# A nanobody against a bacterial antibiotic biosynthesis monooxygenase

The target, antibiotic biosynthesis monooxygenase: MGIARQYVLKAAPGRGDELATALRALADRVRAVPGCEGVEILGDLADEHRFVLLERWASMEAHKRSADLLPKDSFAEVMSILGAKPEAANLTPLHSS

The starting nanobody, numbered sequentially along the chain: EVQLVESGGGLVQPGGSLRLSCVGSGRNFRYSAVGWYRQAPGQEPEFLARISSLGSAYYADSVKGRFTISRDLAKSTVYLQMDYLKPEDTAVYYCNAFFFRDDDDAWGQGTQVTVSS

All structures and outcomes described here were predicted by computation, and none was measured.

## Contacts with target Arg5 and Lys72

The first design changed binder asparagine 28 to lysine and aspartate 103 to threonine. Asn28 in CDR1 had hydrogen-bonded to target Lys72, and Asp103 in CDR3 had formed a salt bridge with target Arg5. The design came out behind the starting nanobody in the prediction. Neither new residue held a steady contact, and binder Phe99 left target Lys72 and Phe75. Repulsion between Lys28 and Lys72 may have contributed.

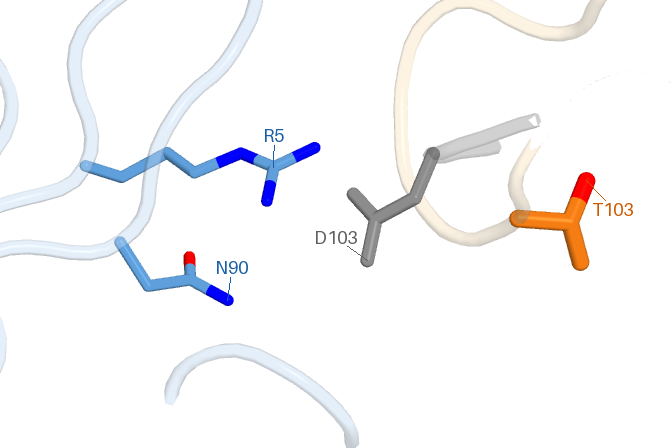
Aspartate 103 to threonine near target Arg5 and Asn90, with the old side chain in gray, the new one in orange and target residues in blue. Dashes in these pictures mark polar contacts in a single prediction; the description keeps to bonds found in a majority of the models.

Design 2 substituted serine 56 to alanine, at a CDR2 position that grazed target Ser80, and aspartate 103 to tyrosine, again removing the Arg5 partner. Computed binding was essentially unchanged, and the starting nanobody remained the running best. Ala56 rested against Ser80, while Tyr103 hydrogen-bonded to Arg5 through its backbone and lay against target Met60 and Asn90. These contacts may have compensated for the salt bridge.

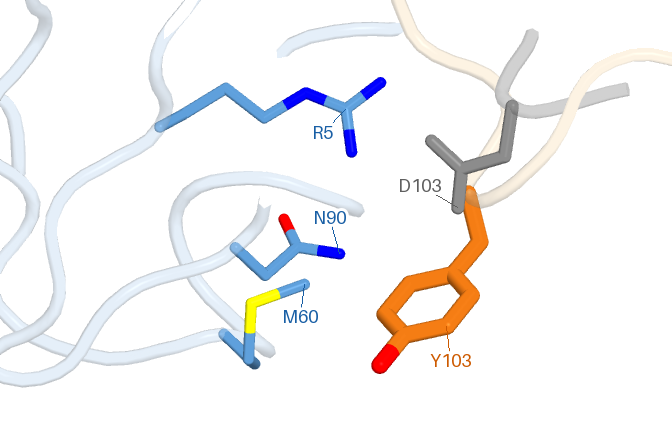
Aspartate 103 to tyrosine, with target Arg5, Met60 and Asn90.

## CDR3 and the surface around target Met79

Design 3 changed phenylalanine 98 to arginine and aspartate 105 to glutamate. In CDR3, Phe98 had lain against target Met79, Lys85 and Pro86, and Asp105 against Lys85. This was a far poorer predicted binder, and it could not be placed reliably on the target. A positive charge on a largely nonpolar patch beside Lys85 is a plausible cause, although the glutamate was not examined alone.

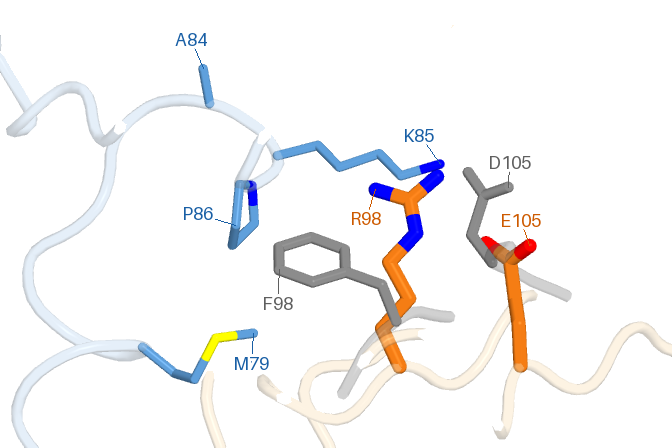
Phenylalanine 98 to arginine and aspartate 105 to glutamate, with target Met79, Ala84, Lys85 and Pro86.

Design 4 substituted phenylalanine 100 to isoleucine and aspartate 104 to isoleucine. Phe100 had reached into a hydrophobic pocket lined by target Tyr7, Leu9, Leu26, Leu53, Phe75, Val78, Met79 and Pro86, whereas Asp104 had no stable partner. The pair was predicted to stabilize the complex, giving a new running best. Ile100 touched Tyr7, Phe75, Pro86 and Ala88, and its backbone hydrogen-bonded to Arg5. Ile104 stayed off the target, while binder Asn96 gained a hydrogen bond to Lys85. The shorter side chain at 100 may have let the loop settle better, though removing the charge at 104 could also have helped.

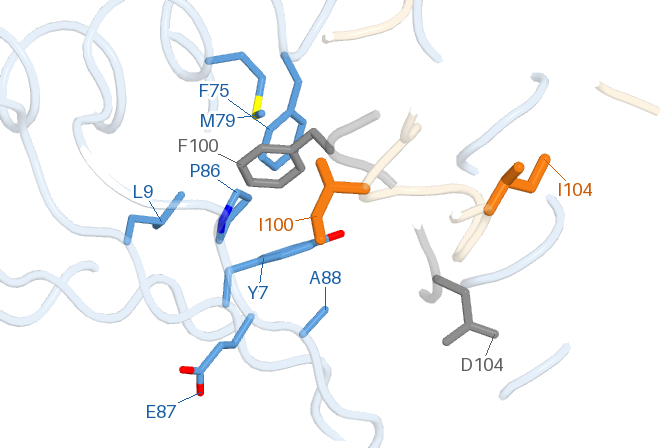
Phenylalanine 100 to isoleucine and aspartate 104 to isoleucine, with target Tyr7, Leu9, Phe75, Met79, Pro86, Glu87 and Ala88.

Design 5 made a single substitution, alanine 33 to threonine, where CDR1 just brushed target Met79. Computed binding went up, and this became the running best. Thr33 itself still only brushed Met79, but binder Ser52 and Ile100 now pressed against that residue. The benefit was therefore probably indirect, with the branched side chain adjusting how its neighbours fitted.

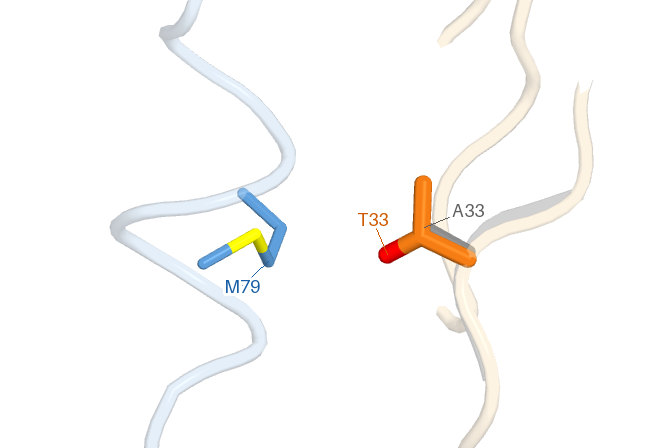
Alanine 33 to threonine beside target Met79.

## CDR1, CDR3 and the target loop at Lys72

In design 6, the substitutions were tyrosine 31 to proline and aspartate 105 to glutamine. Tyr31 had covered target Lys72 and Asp73, and Asp105 by now formed a salt bridge with Lys85. The nanobody was predicted to bind much more weakly. Pro31 made no lasting contact, Gln105 offered Lys85 only a neutral hydrogen bond, and the Asn96 bond disappeared. Losing either the ring or the charge pair could account for this.

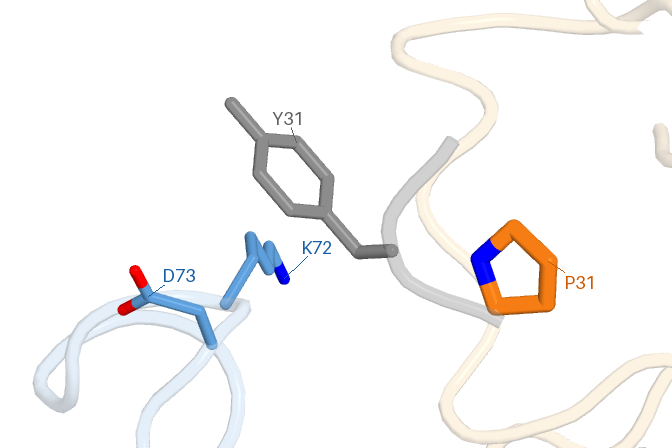
Tyrosine 31 to proline, with target Lys72 and Asp73.

Design 7 changed serine 32 to phenylalanine and aspartate 102 to glutamate. Ser32 had no steady contact, and Asp102 formed a salt bridge with target Lys72. The design came out ahead in the prediction and replaced design 5 as the running best. Glu102 kept the salt bridge and also reached target Ala67, while binder Phe99 regained contact with Lys72. The longer acid may have suited that gap, but Phe32, which stayed off the target, could have helped by shaping CDR1.

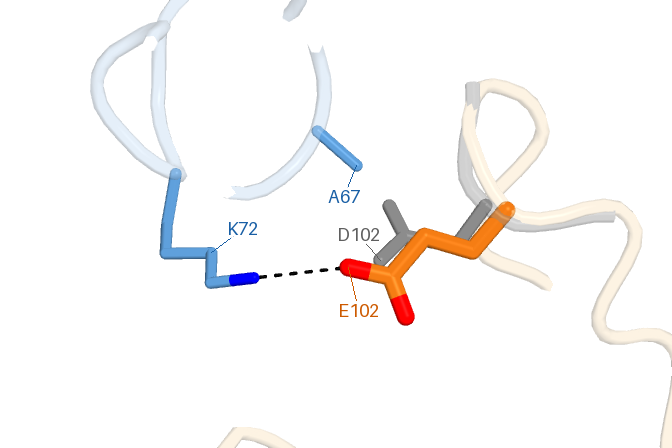
Aspartate 102 to glutamate, with target Ala67 and Lys72.

Design 8 combined tyrosine 31 to threonine, at the contact with Lys72 and Asp73, and arginine 101 to leucine. Arg101 had hydrogen-bonded to target Tyr7 and Ser66, formed a salt bridge with Glu55, and leaned on Ala67, Leu70 and Phe75. Computed binding went down. Leu101 preserved the nonpolar contacts but none of the polar ones, and Thr31 hardly reached Lys72. Both losses probably mattered.

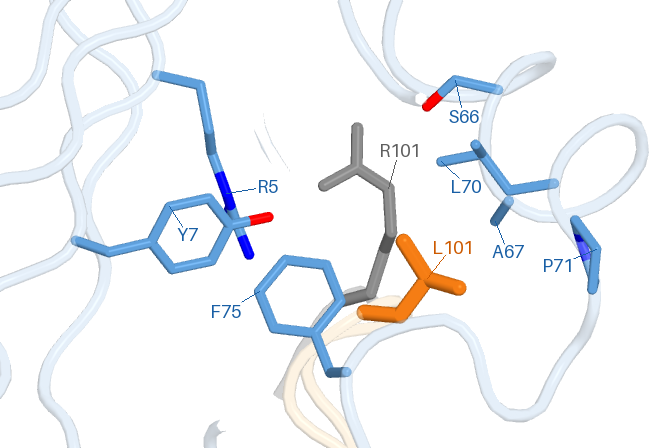
Arginine 101 to leucine, with target Arg5, Tyr7, Ser66, Ala67, Leu70, Pro71 and Phe75.

## CDR2 and its neighbours

Design 9 substituted serine 53 to threonine and tyrosine 58 to leucine. Ser53 had grazed target Ala76, and Tyr58 had rested on Ala12, Pro13 and Gly83. The result was a poorer predicted binder than design 7. Thr53 still only grazed Ala76, Leu58 kept just Gly83, and binder Arg50 lost its hold on the Gly83 backbone and Ala84. This edge of the interface seemed to have loosened.

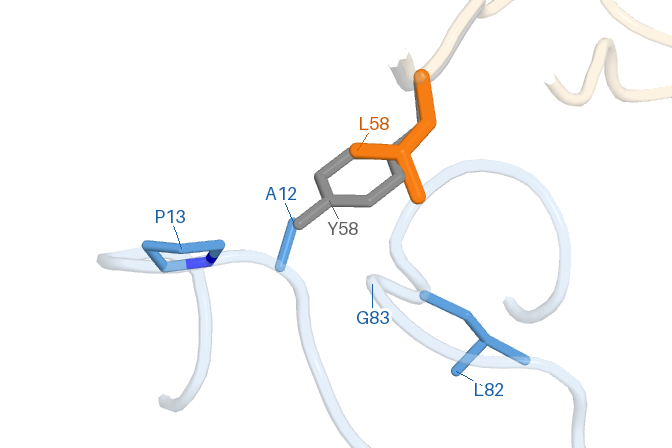
Tyrosine 58 to leucine, with target Ala12, Pro13, Leu82 and Gly83.

Design 10 changed tyrosine 58 to asparagine, at the same edge, and phenylalanine 99 to lysine, where the ring had touched target Lys72. The prediction was level with design 7, which was retained. Asn58 only skimmed the target. Lys99 hydrogen-bonded to the Lys72 backbone and binder Asn28 re-engaged Lys72, perhaps offsetting the loss of the Glu102 salt bridge. Neither ring appeared indispensable.

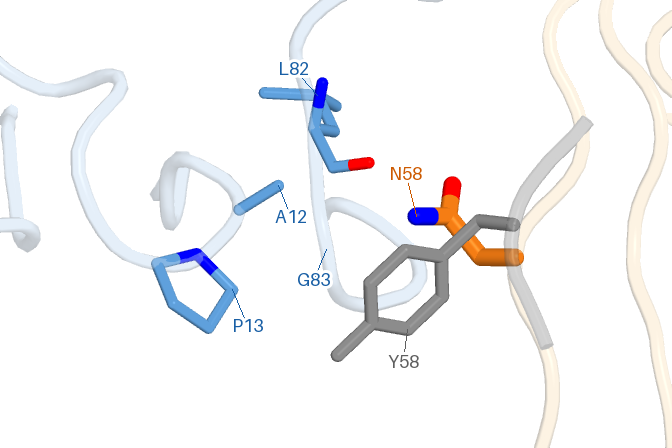
Tyrosine 58 to asparagine, with target Ala12, Pro13, Leu82 and Gly83.

Design 11 paired serine 52 to histidine with phenylalanine 98 to lysine. Ser52 had sat against target Ser80 and hydrogen-bonded to it, while Phe98 touched Lys85 and Pro86. Computed binding fell sharply, and no dependable arrangement of the complex emerged. As in design 3, a positive charge had replaced the ring beside Lys85, and histidine may also have been too bulky for the space by Ser80.

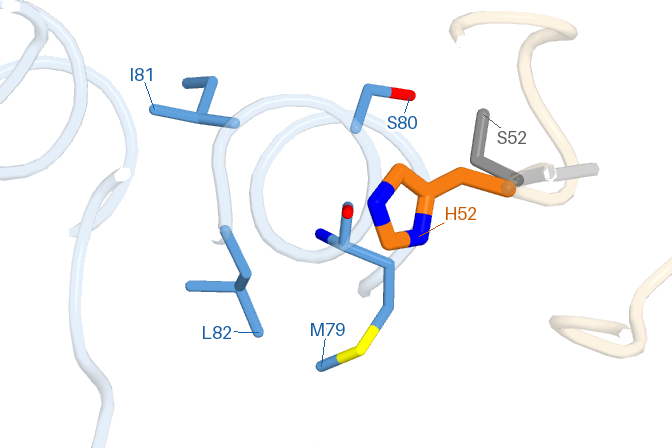
Serine 52 to histidine, laid onto the earlier design's pose, with target Met79, Ser80, Ile81 and Leu82.

## The face from target Lys72 to Ser80

Design 12 substituted threonine 33 to tyrosine, next to target Met79, and phenylalanine 99 to tryptophan, against Lys72. These changes were predicted to destabilize the complex severely. Tyr33 did contact Met79 and Trp99 stayed on Lys72, but the Glu102 salt bridge was lost. That loss had been tolerated in design 10, so the contacts explained little; crowding by the larger rings was one possibility.

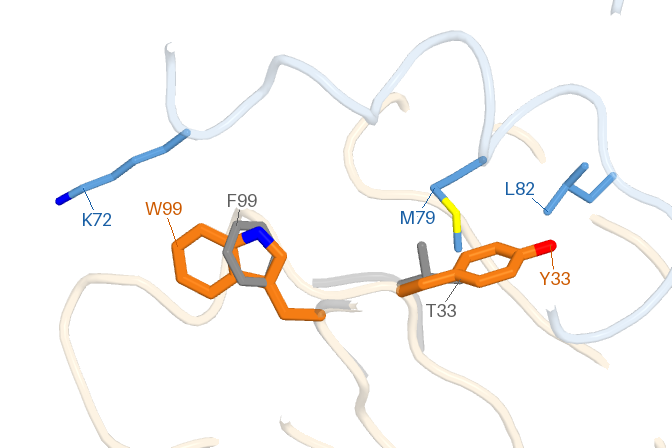
Threonine 33 to tyrosine and phenylalanine 99 to tryptophan, with target Lys72, Met79 and Leu82.

In design 13, tyrosine 31 to aspartate accompanied leucine 54 to glycine. Tyr31 had covered target Lys72 and Asp73, and Leu54 had touched Ala76. The design fell far behind in the prediction. Asp31 touched Lys72 without forming a salt bridge, Gly54 lost the target, and the Ser52 hydrogen bond to Ser80 vanished. Stripping surface from both CDR1 and CDR2 was the likely cost.

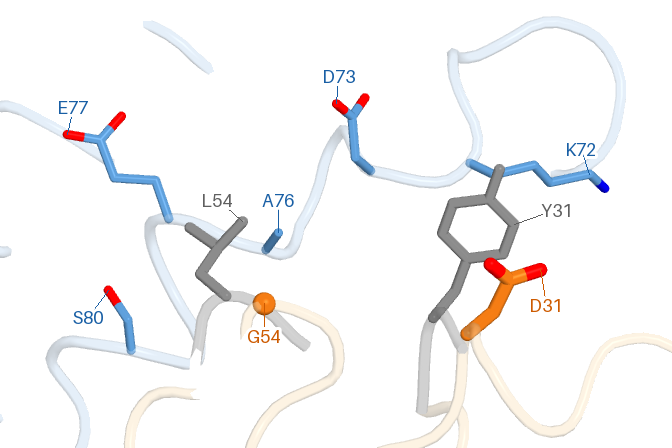
Tyrosine 31 to aspartate and leucine 54 to glycine, with target Lys72, Asp73, Ala76, Glu77 and Ser80.

## The target's hydrophobic pocket and the interface margins

Design 14 changed tyrosine 58 to leucine and isoleucine 100 to phenylalanine. Tyr58 had touched target Ala12, Pro13 and Gly83, and Ile100 had contacted Tyr7, Phe75, Met79, Pro86 and Ala88, with its backbone bonded to Arg5. Weaker binding was predicted. Phe100 reached Leu9, Leu26 and Val78 but gave up the Arg5 bond, and Leu58 again kept only Gly83. The result was consistent with design 4, although Leu58 had also featured in the poorer design 9.

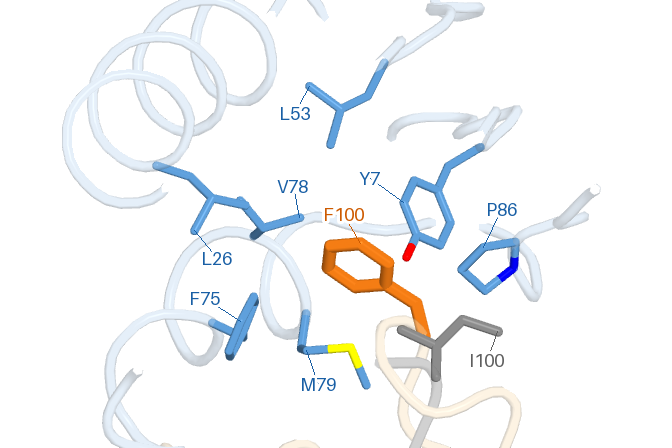
Isoleucine 100 to phenylalanine, with target Tyr7, Leu26, Leu53, Phe75, Val78, Met79 and Pro86.

Design 15 altered the same contacts with tyrosine 58 to asparagine and isoleucine 100 to valine. Computed binding held steady, leaving design 7 as the running best. Val100 lost Ala88 but kept the other pocket contacts and the backbone bond to Arg5, suggesting that a compact branched side chain sufficed. Why the light touch of Asn58 accompanied better outcomes than Leu58 was not clear from the contacts.

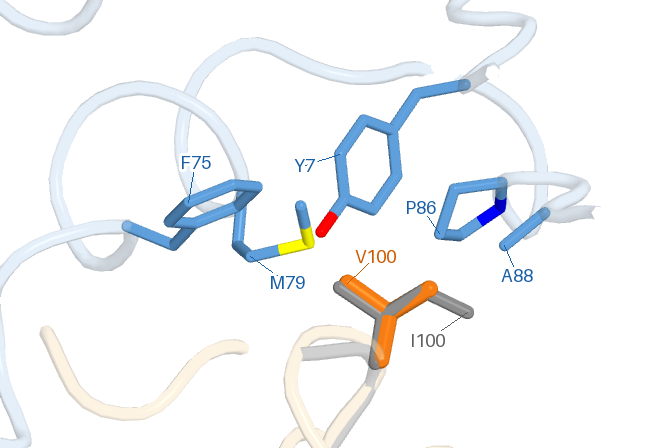
Isoleucine 100 to valine, with target Tyr7, Phe75, Met79, Pro86 and Ala88.

Design 16 substituted asparagine 28 to aspartate, at a position that now only grazed target Lys72. The prediction scarcely moved, and the substitution was not kept. Asp28 did form a salt bridge with Lys72, but that lysine already paired with binder Glu102, so another acid may have had little to add.

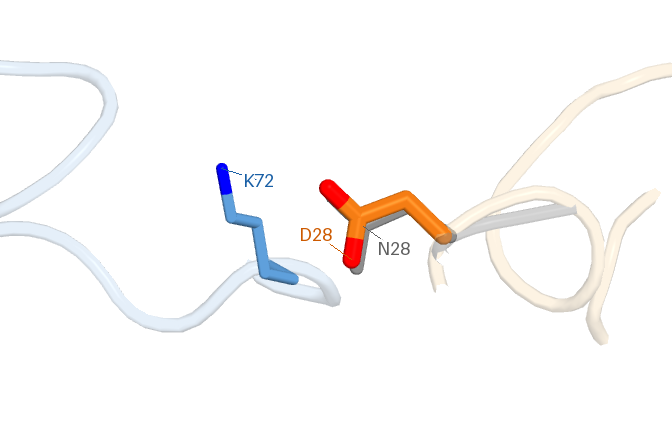
Asparagine 28 to aspartate beside target Lys72.

## What the predictions favor

Design 7 was the best overall, with a confidently modelled interface and far tighter predicted binding than the starting nanobody. It carried the substitutions to Phe32, Thr33, Ile100, Glu102 and Ile104.

Its sequence: EVQLVESGGGLVQPGGSLRLSCVGSGRNFRYFTVGWYRQAPGQEPEFLARISSLGSAYYADSVKGRFTISRDLAKSTVYLQMDYLKPEDTAVYYCNAFFIREDIDAWGQGTQVTVSS

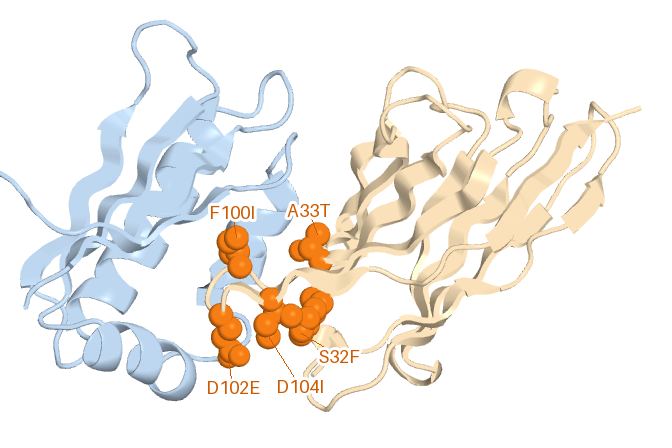
The whole final complex, with the target in pale blue, the binder in pale orange and the side chains that differ from the start as orange spheres.

CDR3 carried most of the interface. The predictions favored isoleucine or valine at binder position 100, seated against target Tyr7, Phe75 and Met79 with its backbone bonded to Arg5. Beside it, they favored Phe98 on target Lys85 and Pro86, Arg101 for its polar bonds to Tyr7, Glu55 and Ser66, and acids at 102 and 105 facing Lys72 and Lys85. Outside CDR3, they favored the Tyr31 ring over target Lys72 and Asp73, a modest threonine at 33 near Met79, a small hydrogen-bonding residue at 52 by Ser80, and the nonpolar Leu54 on Ala76. Binder positions 28, 56, 58, 99 and 103 each tolerated some change.

Of the retained substitutions, only Thr33 was examined alone, and most other preferences were inferred from pairs. With that caution, the predictions argued against a positive charge at 98, smaller residues at 31, leucine at 58 or 101, and added bulk at 52 or at 33 and 99 together.